The target is a lipocalin-like domain-containing protein from Leyella stercorea, of which the sequence used here may be a single domain. Its binding site was a face of β-strands bearing aromatic, polar and charged side chains, together with nearby loops and a hydrophobic N-terminal segment. The binder was a 77-residue minibinder, itself rich in strands.

Target sequence: MRIFLLMIMLATGIASTSAQSVSNRLNPFSTKKGDAYFIGNKKLSERSKDIKRFVFDMTYVSHCDSLTMNFTVVSPNREDISRLSVSNGTFTTEASDVKLLYHETKGSNFVVRTTAQLSYKDIKKLYTSATPVVFTFTDTEGRTNTATYSTGDWNKEKAVFEKIFYTINI

Starting binder sequence: MRVEELRAVSENQLNVMILEIDDESYLVVATVEEDEIRVELFLIDENGARPVEAVRKSGASSVTVRRVGDRIEVTFR

Predicted complex (target, then binder):
């Protein structure tokens, strides 16, 4: 593998923005192919018993039908994640194109990072609802686990996503 | 040769940049978490953002992502 060298591109922009809370989540960019939005890391604290960590980010390109969710699961389970769904109990969306990005050993645990494609319209519907979403992920051996928001965390996240969706749609 | 770089030096920094190479647009995301640094590359097109490369290193305190000609170089420290 080639070893690669440095730039601090968005450090100037990020430094200005990250001195304010905006650096927590939304990062917009203009590209030749359209406006792109990176919605930064979110760690979910309510998880199935064996799940030591669940963290995700989302990337969206303006006017696309889907968005990309990349997520990390840390657990004793080494198996790839083969399915992801997002639900609030009354509405469920299933991810497509679920693929392993990498997995690594970390002590007695494994770090499994996965990419998935979600319907942008469905995610927008879920994140504008009063009911917290639950992420359900299933490995290649059929084991199913969940991660979700605490009630207080959900209320904050809804407010963040409301601003994000407003920004994306201008 | 034009040099563009992205550096990530703490777990609280998200560093994202766009690289334009050969009429393709790439979103480069460097994420610092407690004991590792991750770099992900997304190809951007009219259909969305597709991850095309991911590299990581445990124990690194910083990472640099640099365009060198038509290649992308990642250096962990």
């Amino acid at each position: 593998m080639r070893i690669f060298l440095l730039m601090i591109m968005l450090a100037t922009g990020i430094a200005s923005t990250s001195a304010q809370s905006v650096s927590n989540r939304l990062n917009p960019f203009s590209t030749k192919k359209g406006d792109a939005y990176f919605i930064g890391n979110k760690k979910l604290s309510e998880r199935s018993k064996d799940i030591k960590r669940f963290v995700f980010d989302m990337t969206y390109v303006s006017h696309c039908d889907s968005l990309t969710m990349n997520f990390t699961v840390v657990s004793p389970n080494r198996e790839d994640i083969s399915r992801l769904s997002v639900s609030n109990g009354t509405f469920t969306t299933e991810a497509s194109d679920v693929k392993l990005l990498y997995h690594e050993t970390k002590g007695s645990n494994f770090v499994v990072r996965t990419t998935a494609q979600l319907s942008y319209k469905d995610i927008k519907k879920l994140y504008t609802s009063a009911t917290p979403v639950v992420f359900t992920f299933t490995d290649t051996e059929g084991r199913t686990n969940t991660a979700t928001y605490s009630t207080g965390d959900w209320n904050k996240e809804k407010a963040v996503f409301e601003k994000i969706f407003y920004t994306i749609n201008i | 040769m034009r040099v563009e770089e992205l550096r990530a030096v703490s777990e609280n920094q998200l560093n994202v940049m766009i690289l334009e190479i050969d009429d393709e647009s790439y979103l480069v995301v460097a994420t610092v978490e407690e004991d590792e640094i991750r770099v992900e590359l997304f190809l951007i097109d009219e259909n969305g953002a597709r991850p095309v490369e991911a590299v990581r290193k445990s124990g690194a305190s910083s990472v640099t992502v640099r365009r060198v000609g038509d290649r992308i170089e990642v250096t962990f420290r």

However plausible they may seem, all the structures and binding effects described here were computed, not measured. Each mutant was made from, and compared with, the best design so far, called the template.

The first mutant combined E20A, E40R, E46I and E73L. In the template, Glu20 lay against target Lys32, and Glu46 grazed target Cys64. Glu40 formed a salt bridge with target Arg113 and a hydrogen bond with target Asn70, while Glu73 paired with target Arg2. These edits were expected to weaken the complex greatly, and the template was kept. No reliable binding arrangement emerged. Placing arginine beside Arg113 plausibly turned attraction into repulsion, although the other acids were removed at the same time.

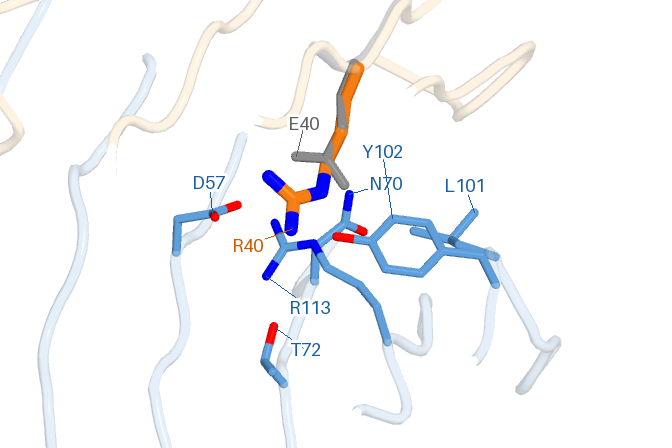
E40R is overlaid on the template's pose near target Asp57, Asn70 and Arg113, with the old side chain in gray, the new one in orange and target residues in blue. The close-ups each come from a single predicted structure, whose polar contacts are dashed; the description keeps to bonds found in a majority of the models.

The next mutant carried L6I, S25E, A49I and V63F. Ala49 had rested on target Thr59, its backbone hydrogen-bonded to target Thr68. Leu6 and Ser25 had only brushed the target, and Val63 had no lasting contact. Predicted affinity decreased, and the edits were dropped. Ile49 reached target Tyr60 and Val61, and Glu25 bonded to the backbone of target Lys32. However, the binder moved, and its Asp35 lost a salt bridge to target Lys106, so local gains may have cost contacts elsewhere.

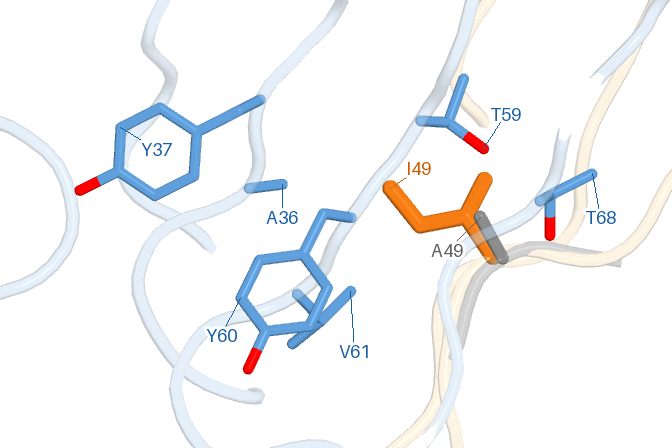
A49I is shown with target Thr59, Tyr60, Val61 and Thr68.

E20Y, E33K, R38K and R71F were then tested together. Glu20 had touched target Lys32, and Glu33 lay at the fringe of target Arg53. Arg38 had packed against target Tyr102 and Arg113, and Arg71 against target Arg2. Modelled binding was much weaker, so the template stood. The binder shifted, with Phe71 meeting target Phe4. Lys38 lost Tyr102 but stayed close to the positive Arg113. Lysine lacks arginine's flat guanidinium group, which suits aromatic rings, and this may have contributed.

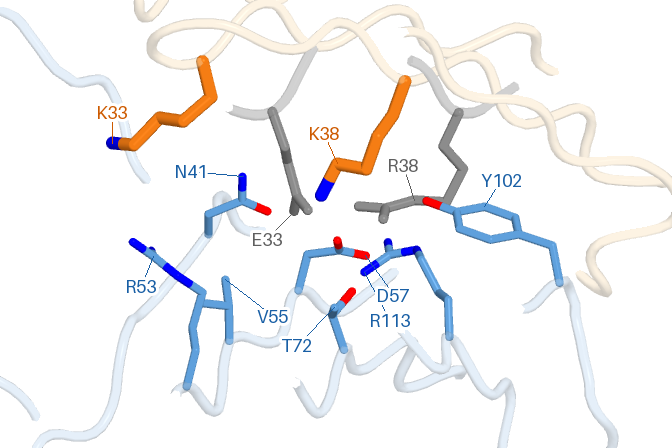
R38K and E33K are shown with target Arg53, Asp57, Tyr102 and Arg113.

L6I was next made alone, in strand 1, where Leu6 had grazed target Met7 and Met9. It was expected to leave the complex essentially unchanged and was not adopted. Ile6 settled against Met7, apparently an even exchange between similar side chains. The earlier loss with L6I therefore probably involved its companion edits.

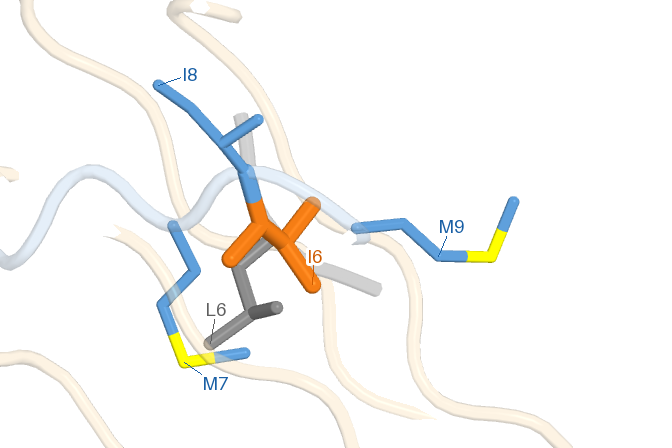
L6I is shown with target Met7, Ile8 and Met9.

Another mutant joined E5K, E20M, F42M and I44F. Binder Glu5, Glu20, Phe42 and Ile44 had contacted target Met7, Lys32, Asn70 and Val61, respectively. Its computed affinity fell sharply, and it was discarded. Lys5 and Met20 made no stable contact, and Met42 moved to target Phe38. Phe44 spread across target Phe29, Thr31, Ala36, Thr59 and Val61, while binder Val16 lost Phe29 and binder Ile18 lost Thr31. The large ring may have displaced its neighbors from the hydrophobic patch.

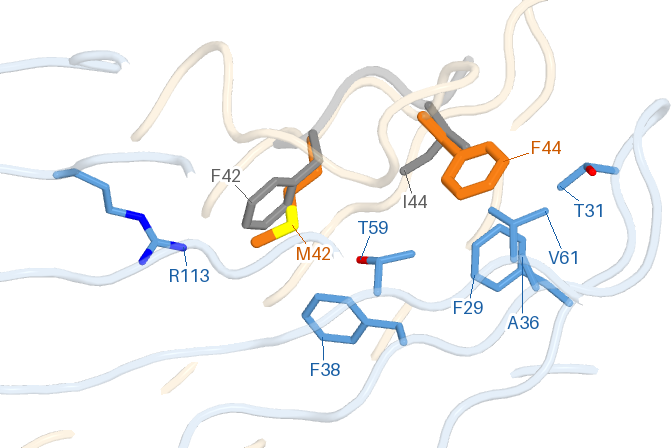
I44F and F42M are shown with target Phe29, Thr31, Phe38 and Val61, the old binder overlaid on the new pose.

R7L, S25K, E40D and I44V followed. Arg7 had been free of the target, Ser25 had skirted target Lys32 and Lys33, Glu40 had paired with target Arg113, and Ile44 had touched target Val61. Predicted binding was far weaker, and the template remained. No dependable pose was found, leaving the cause uncertain. Lys25 may have been repelled by the target's lysines, or the smaller Val44 may have packed less well.

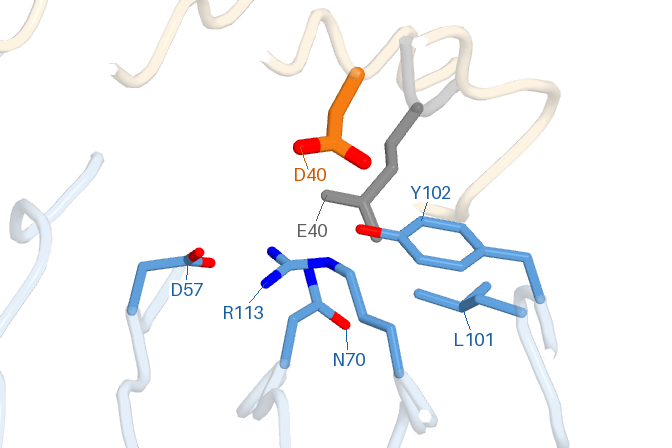
E40D is shown with target Asp57, Asn70 and Arg113.

The next set was R7Q, L27H, I72L and T75I. Of the original residues, only Leu27 was firmly engaged, lying on target Phe29 and Phe38 from strand 3. The set was expected to weaken the complex and was not retained. In a shifted pose, Ile75 gained target Met9 and Leu10, while Gln7 and Leu72 made only glancing contact. His27 lost Phe29, suggesting that a polar ring suited this aromatic patch less well than leucine.

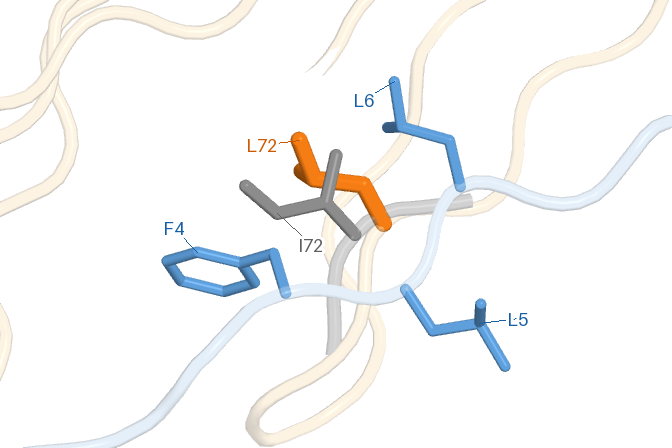
I72L is shown with target Phe4, Leu5 and Leu6, the old binder overlaid on the new pose.

E4V, D45P, R66Y and T75L altered peripheral positions. Glu4 and Arg66 had brushed the target's N-terminal segment, Asp45 had brushed target Lys33, Val61 and Cys64, and Thr75 had no regular partner. The mutant's predicted affinity dropped steeply, and the template was kept. The binder moved, but no new side chain gained a firm contact. The contacts did not explain so large a loss, though proline may have distorted the end of strand 4.

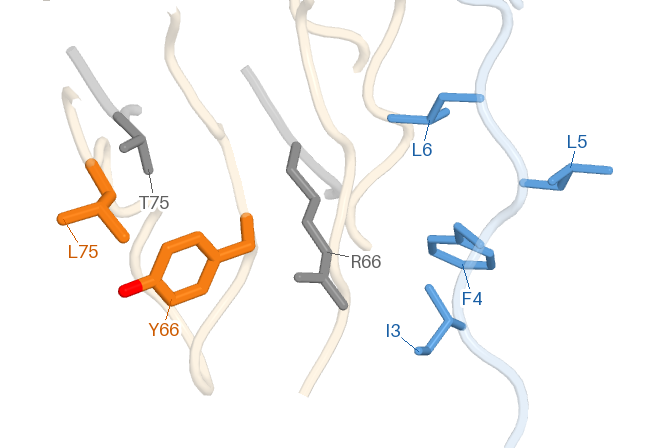
T75L and R66Y are shown with target Ile3, Phe4, Leu5 and Leu6.

E4H, E5M, E36N and I44F came next. Glu4 had grazed target Met7 and Glu5 had packed against it, Glu36 had hydrogen-bonded to target Tyr102, and Ile44 had met target Val61. Computed binding was much weaker, and the edits were set aside. His4, Met5 and Asn36 held no partner. Phe44 reached target Thr31, Lys33, Ala36 and Val61, and the binder again shifted. Excess bulk at position 44 was a reasonable suspect, although it was never tested alone.

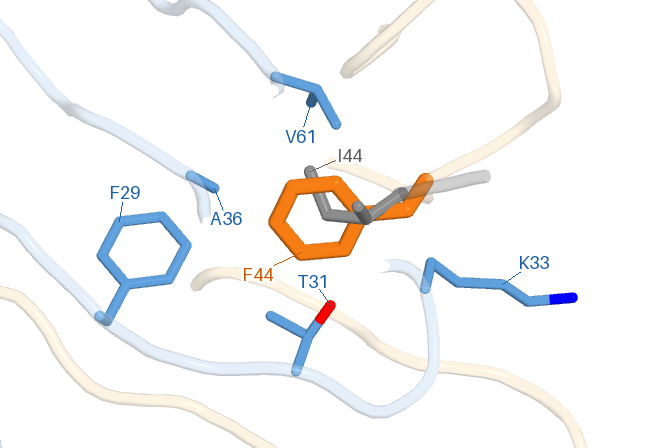
I44F is shown with target Phe29, Thr31, Lys33, Ala36 and Val61.

The single edit E36Y replaced the strand 4 glutamate that bonded to target Tyr102. It was expected to leave the complex about as strong as before, and the template stayed. Tyr36 gave up the hydrogen bond and packed against target Val111, so nonpolar contact may have compensated for the polar one.

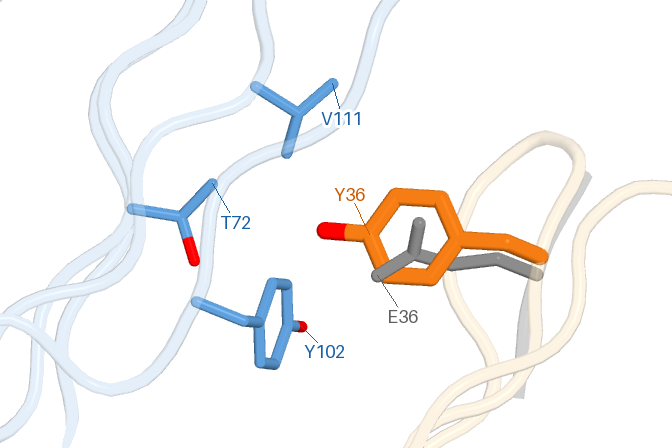
E36Y is shown with target Thr72, Tyr102 and Val111.

A further mutant combined N12G, E40D, D45S and R56P. Asn12 had no stable partner, and Asp45 was marginal. Glu40 had engaged target Asn70 and Arg113, close to the like-charged target Asp57. Arg56 had lain on target Tyr102 and formed a salt bridge with target Glu104. Predicted affinity increased, and this mutant became the template. Asp40 kept the Arg113 bridge but lost Asn70, while Pro56 packed on Tyr102 and Glu104 without a bridge. As the binder shifted, its Ile44 gained target Ala36 and its Ala54 gained target Leu101. Shorter side chains may have allowed a closer fit, but no single edit could be credited. Evidently E40D, present in an earlier weakened mutant, was tolerable in this company.

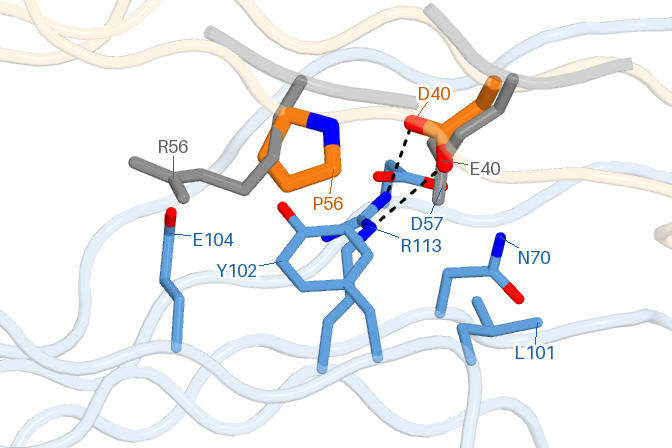
E40D and R56P are shown with target Asp57, Tyr102, Glu104 and Arg113.

E24L, D35L, D40L and F42Y were made on this template. Glu24 had grazed target Lys33, Asp35 and Asp40 had paired with target Lys106 and Arg113, and Phe42 had rested on target Thr59 and Asn70. Modelled binding was far weaker, and the edits were rejected. Tyr42 hydrogen-bonded to Thr59 and Asn70, and Leu40 found target Leu101, but both salt bridges disappeared and the binder slid. Leucine offered the target's positive groups no countercharge, which probably outweighed the gains.

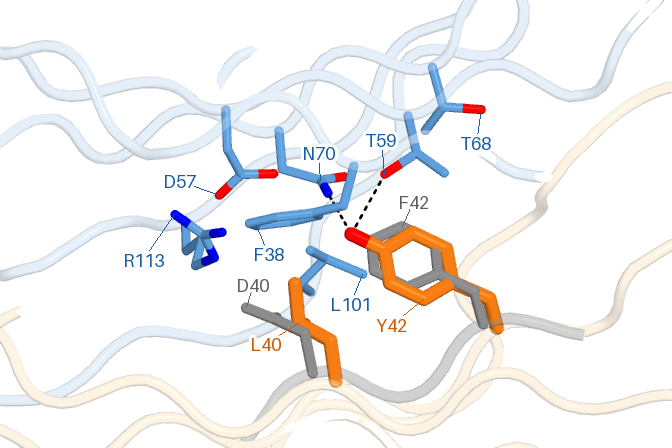
F42Y and D40L are shown with target Thr59, Asn70, Leu101 and Arg113.

The following mutant held Y26E, L27Y, R38M and N47E. Leu27 had covered target Phe29 and Phe38, and Arg38 had touched target Tyr102 and Arg113, whereas Tyr26 and Asn47 had little or no contact. The edits were expected to weaken the complex, and the template was retained. Tyr27 left Phe38 for target Thr31 and the backbone of target Ser30, and Met38 lost Tyr102. Binder Leu14, Val16 and Ile18 each lost a partner, suggesting that the larger ring had unsettled the hydrophobic cluster.

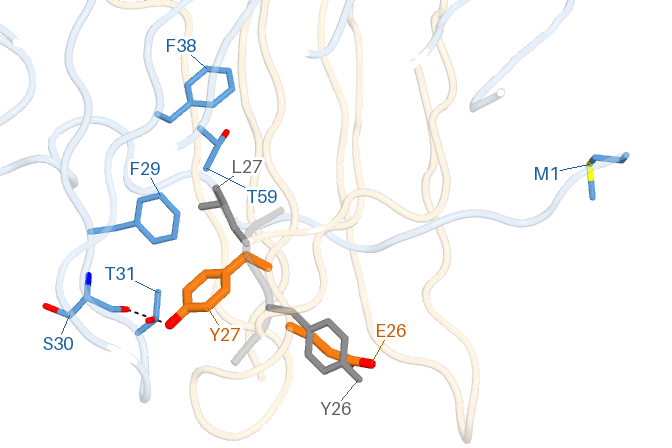
L27Y and Y26E are shown with target Phe29, Ser30, Thr31 and Phe38.

V16L enlarged a strand 2 residue that sat on target Phe29 and Phe38. Predicted affinity was roughly maintained, and the edit was not carried forward. Leu16 kept both rings and added target Asn27, with some movement of the binder. The patch seemed to accept a larger aliphatic group without rewarding it.

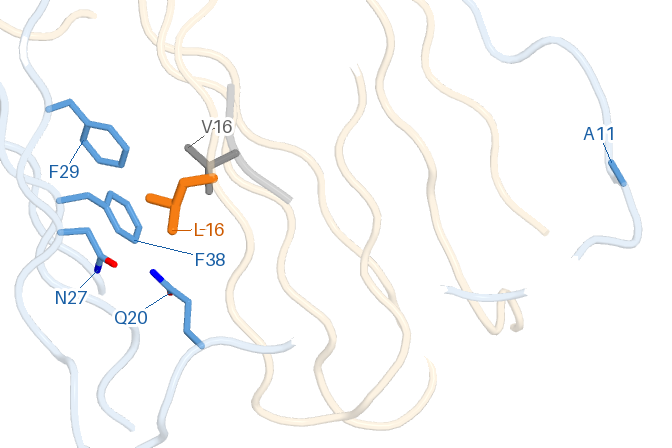
V16L is shown with target Asn27, Phe29 and Phe38.

V16P, M17N, I18V and S25R were tested next. Val16 and Ile18 had together covered target Phe29, Thr31 and Phe38. Met17 now had no lasting contact, and Ser25 bordered target Lys32 and Lys33. Computed binding was much weaker, so the template was unchanged. No credible pose was obtained. Proline lacks the backbone NH used in strand pairing and may have disrupted strand 2, while Arg25 brought positive charge toward the lysines.

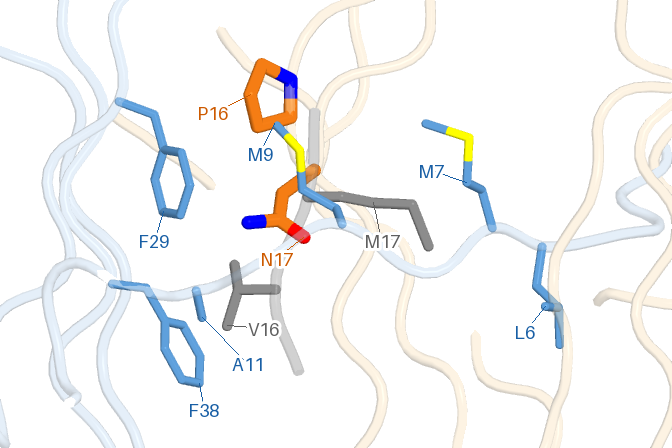
V16P and M17N are overlaid on the template's pose near target Met9, Phe29 and Phe38.

V9E changed a loop valine that had no consistent contact with the target. It was expected to strengthen the complex, and the mutant became the template. Glu9 made no steady contact either. Elsewhere, binder Leu14 and Glu33 gained target Asn41, and binder Glu36 hydrogen-bonded to target Thr72. The benefit was apparently indirect, perhaps because glutamate suited the loop better, but the contacts did not establish a mechanism.

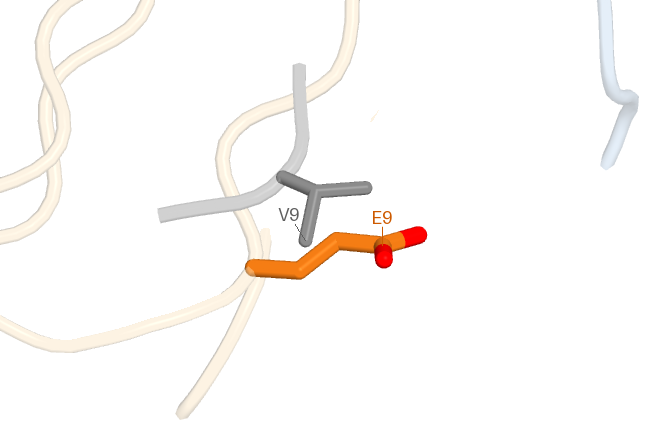
V9E is shown with the old binder overlaid on the new pose, with no target residue near enough to draw.

L14S shortened a strand 2 residue that packed against target Phe38 and Asn41. Predicted affinity was about the same, and the template was kept. Ser14 still touched Phe38 but lost Asn41. The binder shifted, and its Glu34 formed a salt bridge with target Lys106, which may have offset the lost packing.

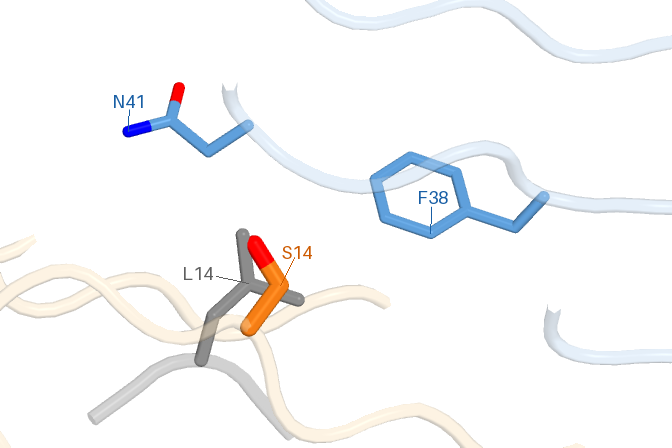
L14S is shown with target Phe38 and Asn41.

The best design thus carried V9E, N12G, E40D, D45S and R56P. It was predicted to bind far better than the starting design, with a confidently modelled interface.

Final binder sequence: MRVEELRAESEGQLNVMILEIDDESYLVVATVEEDEIRVDLFLISENGARPVEAVPKSGASSVTVRRVGDRIEVTFR

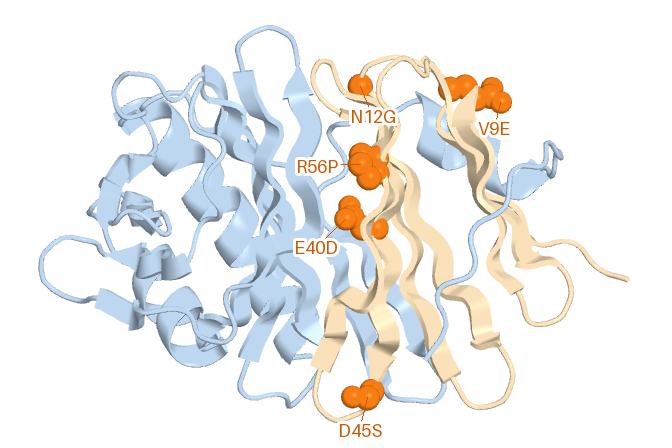
The final complex is shown with the target in pale blue, the binder in pale orange and the side chains that differ from the start as orange spheres.

For this target, the predictions favored aliphatic side chains at binder positions 16, 18, 27 and 29, covering target Phe29, Thr31 and Phe38. Position 16 accepted valine or leucine, and nearby position 14 tolerated serine. Binder Phe42 and the medium-sized Ile44 extended the packing to target Thr59, Asn70, Ala36 and Val61, while small residues at 49, 51, 54 and 56 lay along target Thr68, Thr115, Leu101 and Tyr102. The predictions also favored acids at binder positions 33, 35 and 40, facing target Arg53, Lys106 and Arg113, and arginine at 38, meeting target Tyr102 and Asp57. Position 36 took glutamate or tyrosine, and glutamate was preferred to valine in the loop at 9.

The changes to avoid were loss of those acids, rings at binder positions 27 and 44, positive charge at 25, and proline at 16 or 45. Each appeared only alongside other edits, so these cautions remain inferences. In general, a new side chain's extra contacts brought no predicted gain when they came at the expense of the existing hydrophobic packing or salt bridges.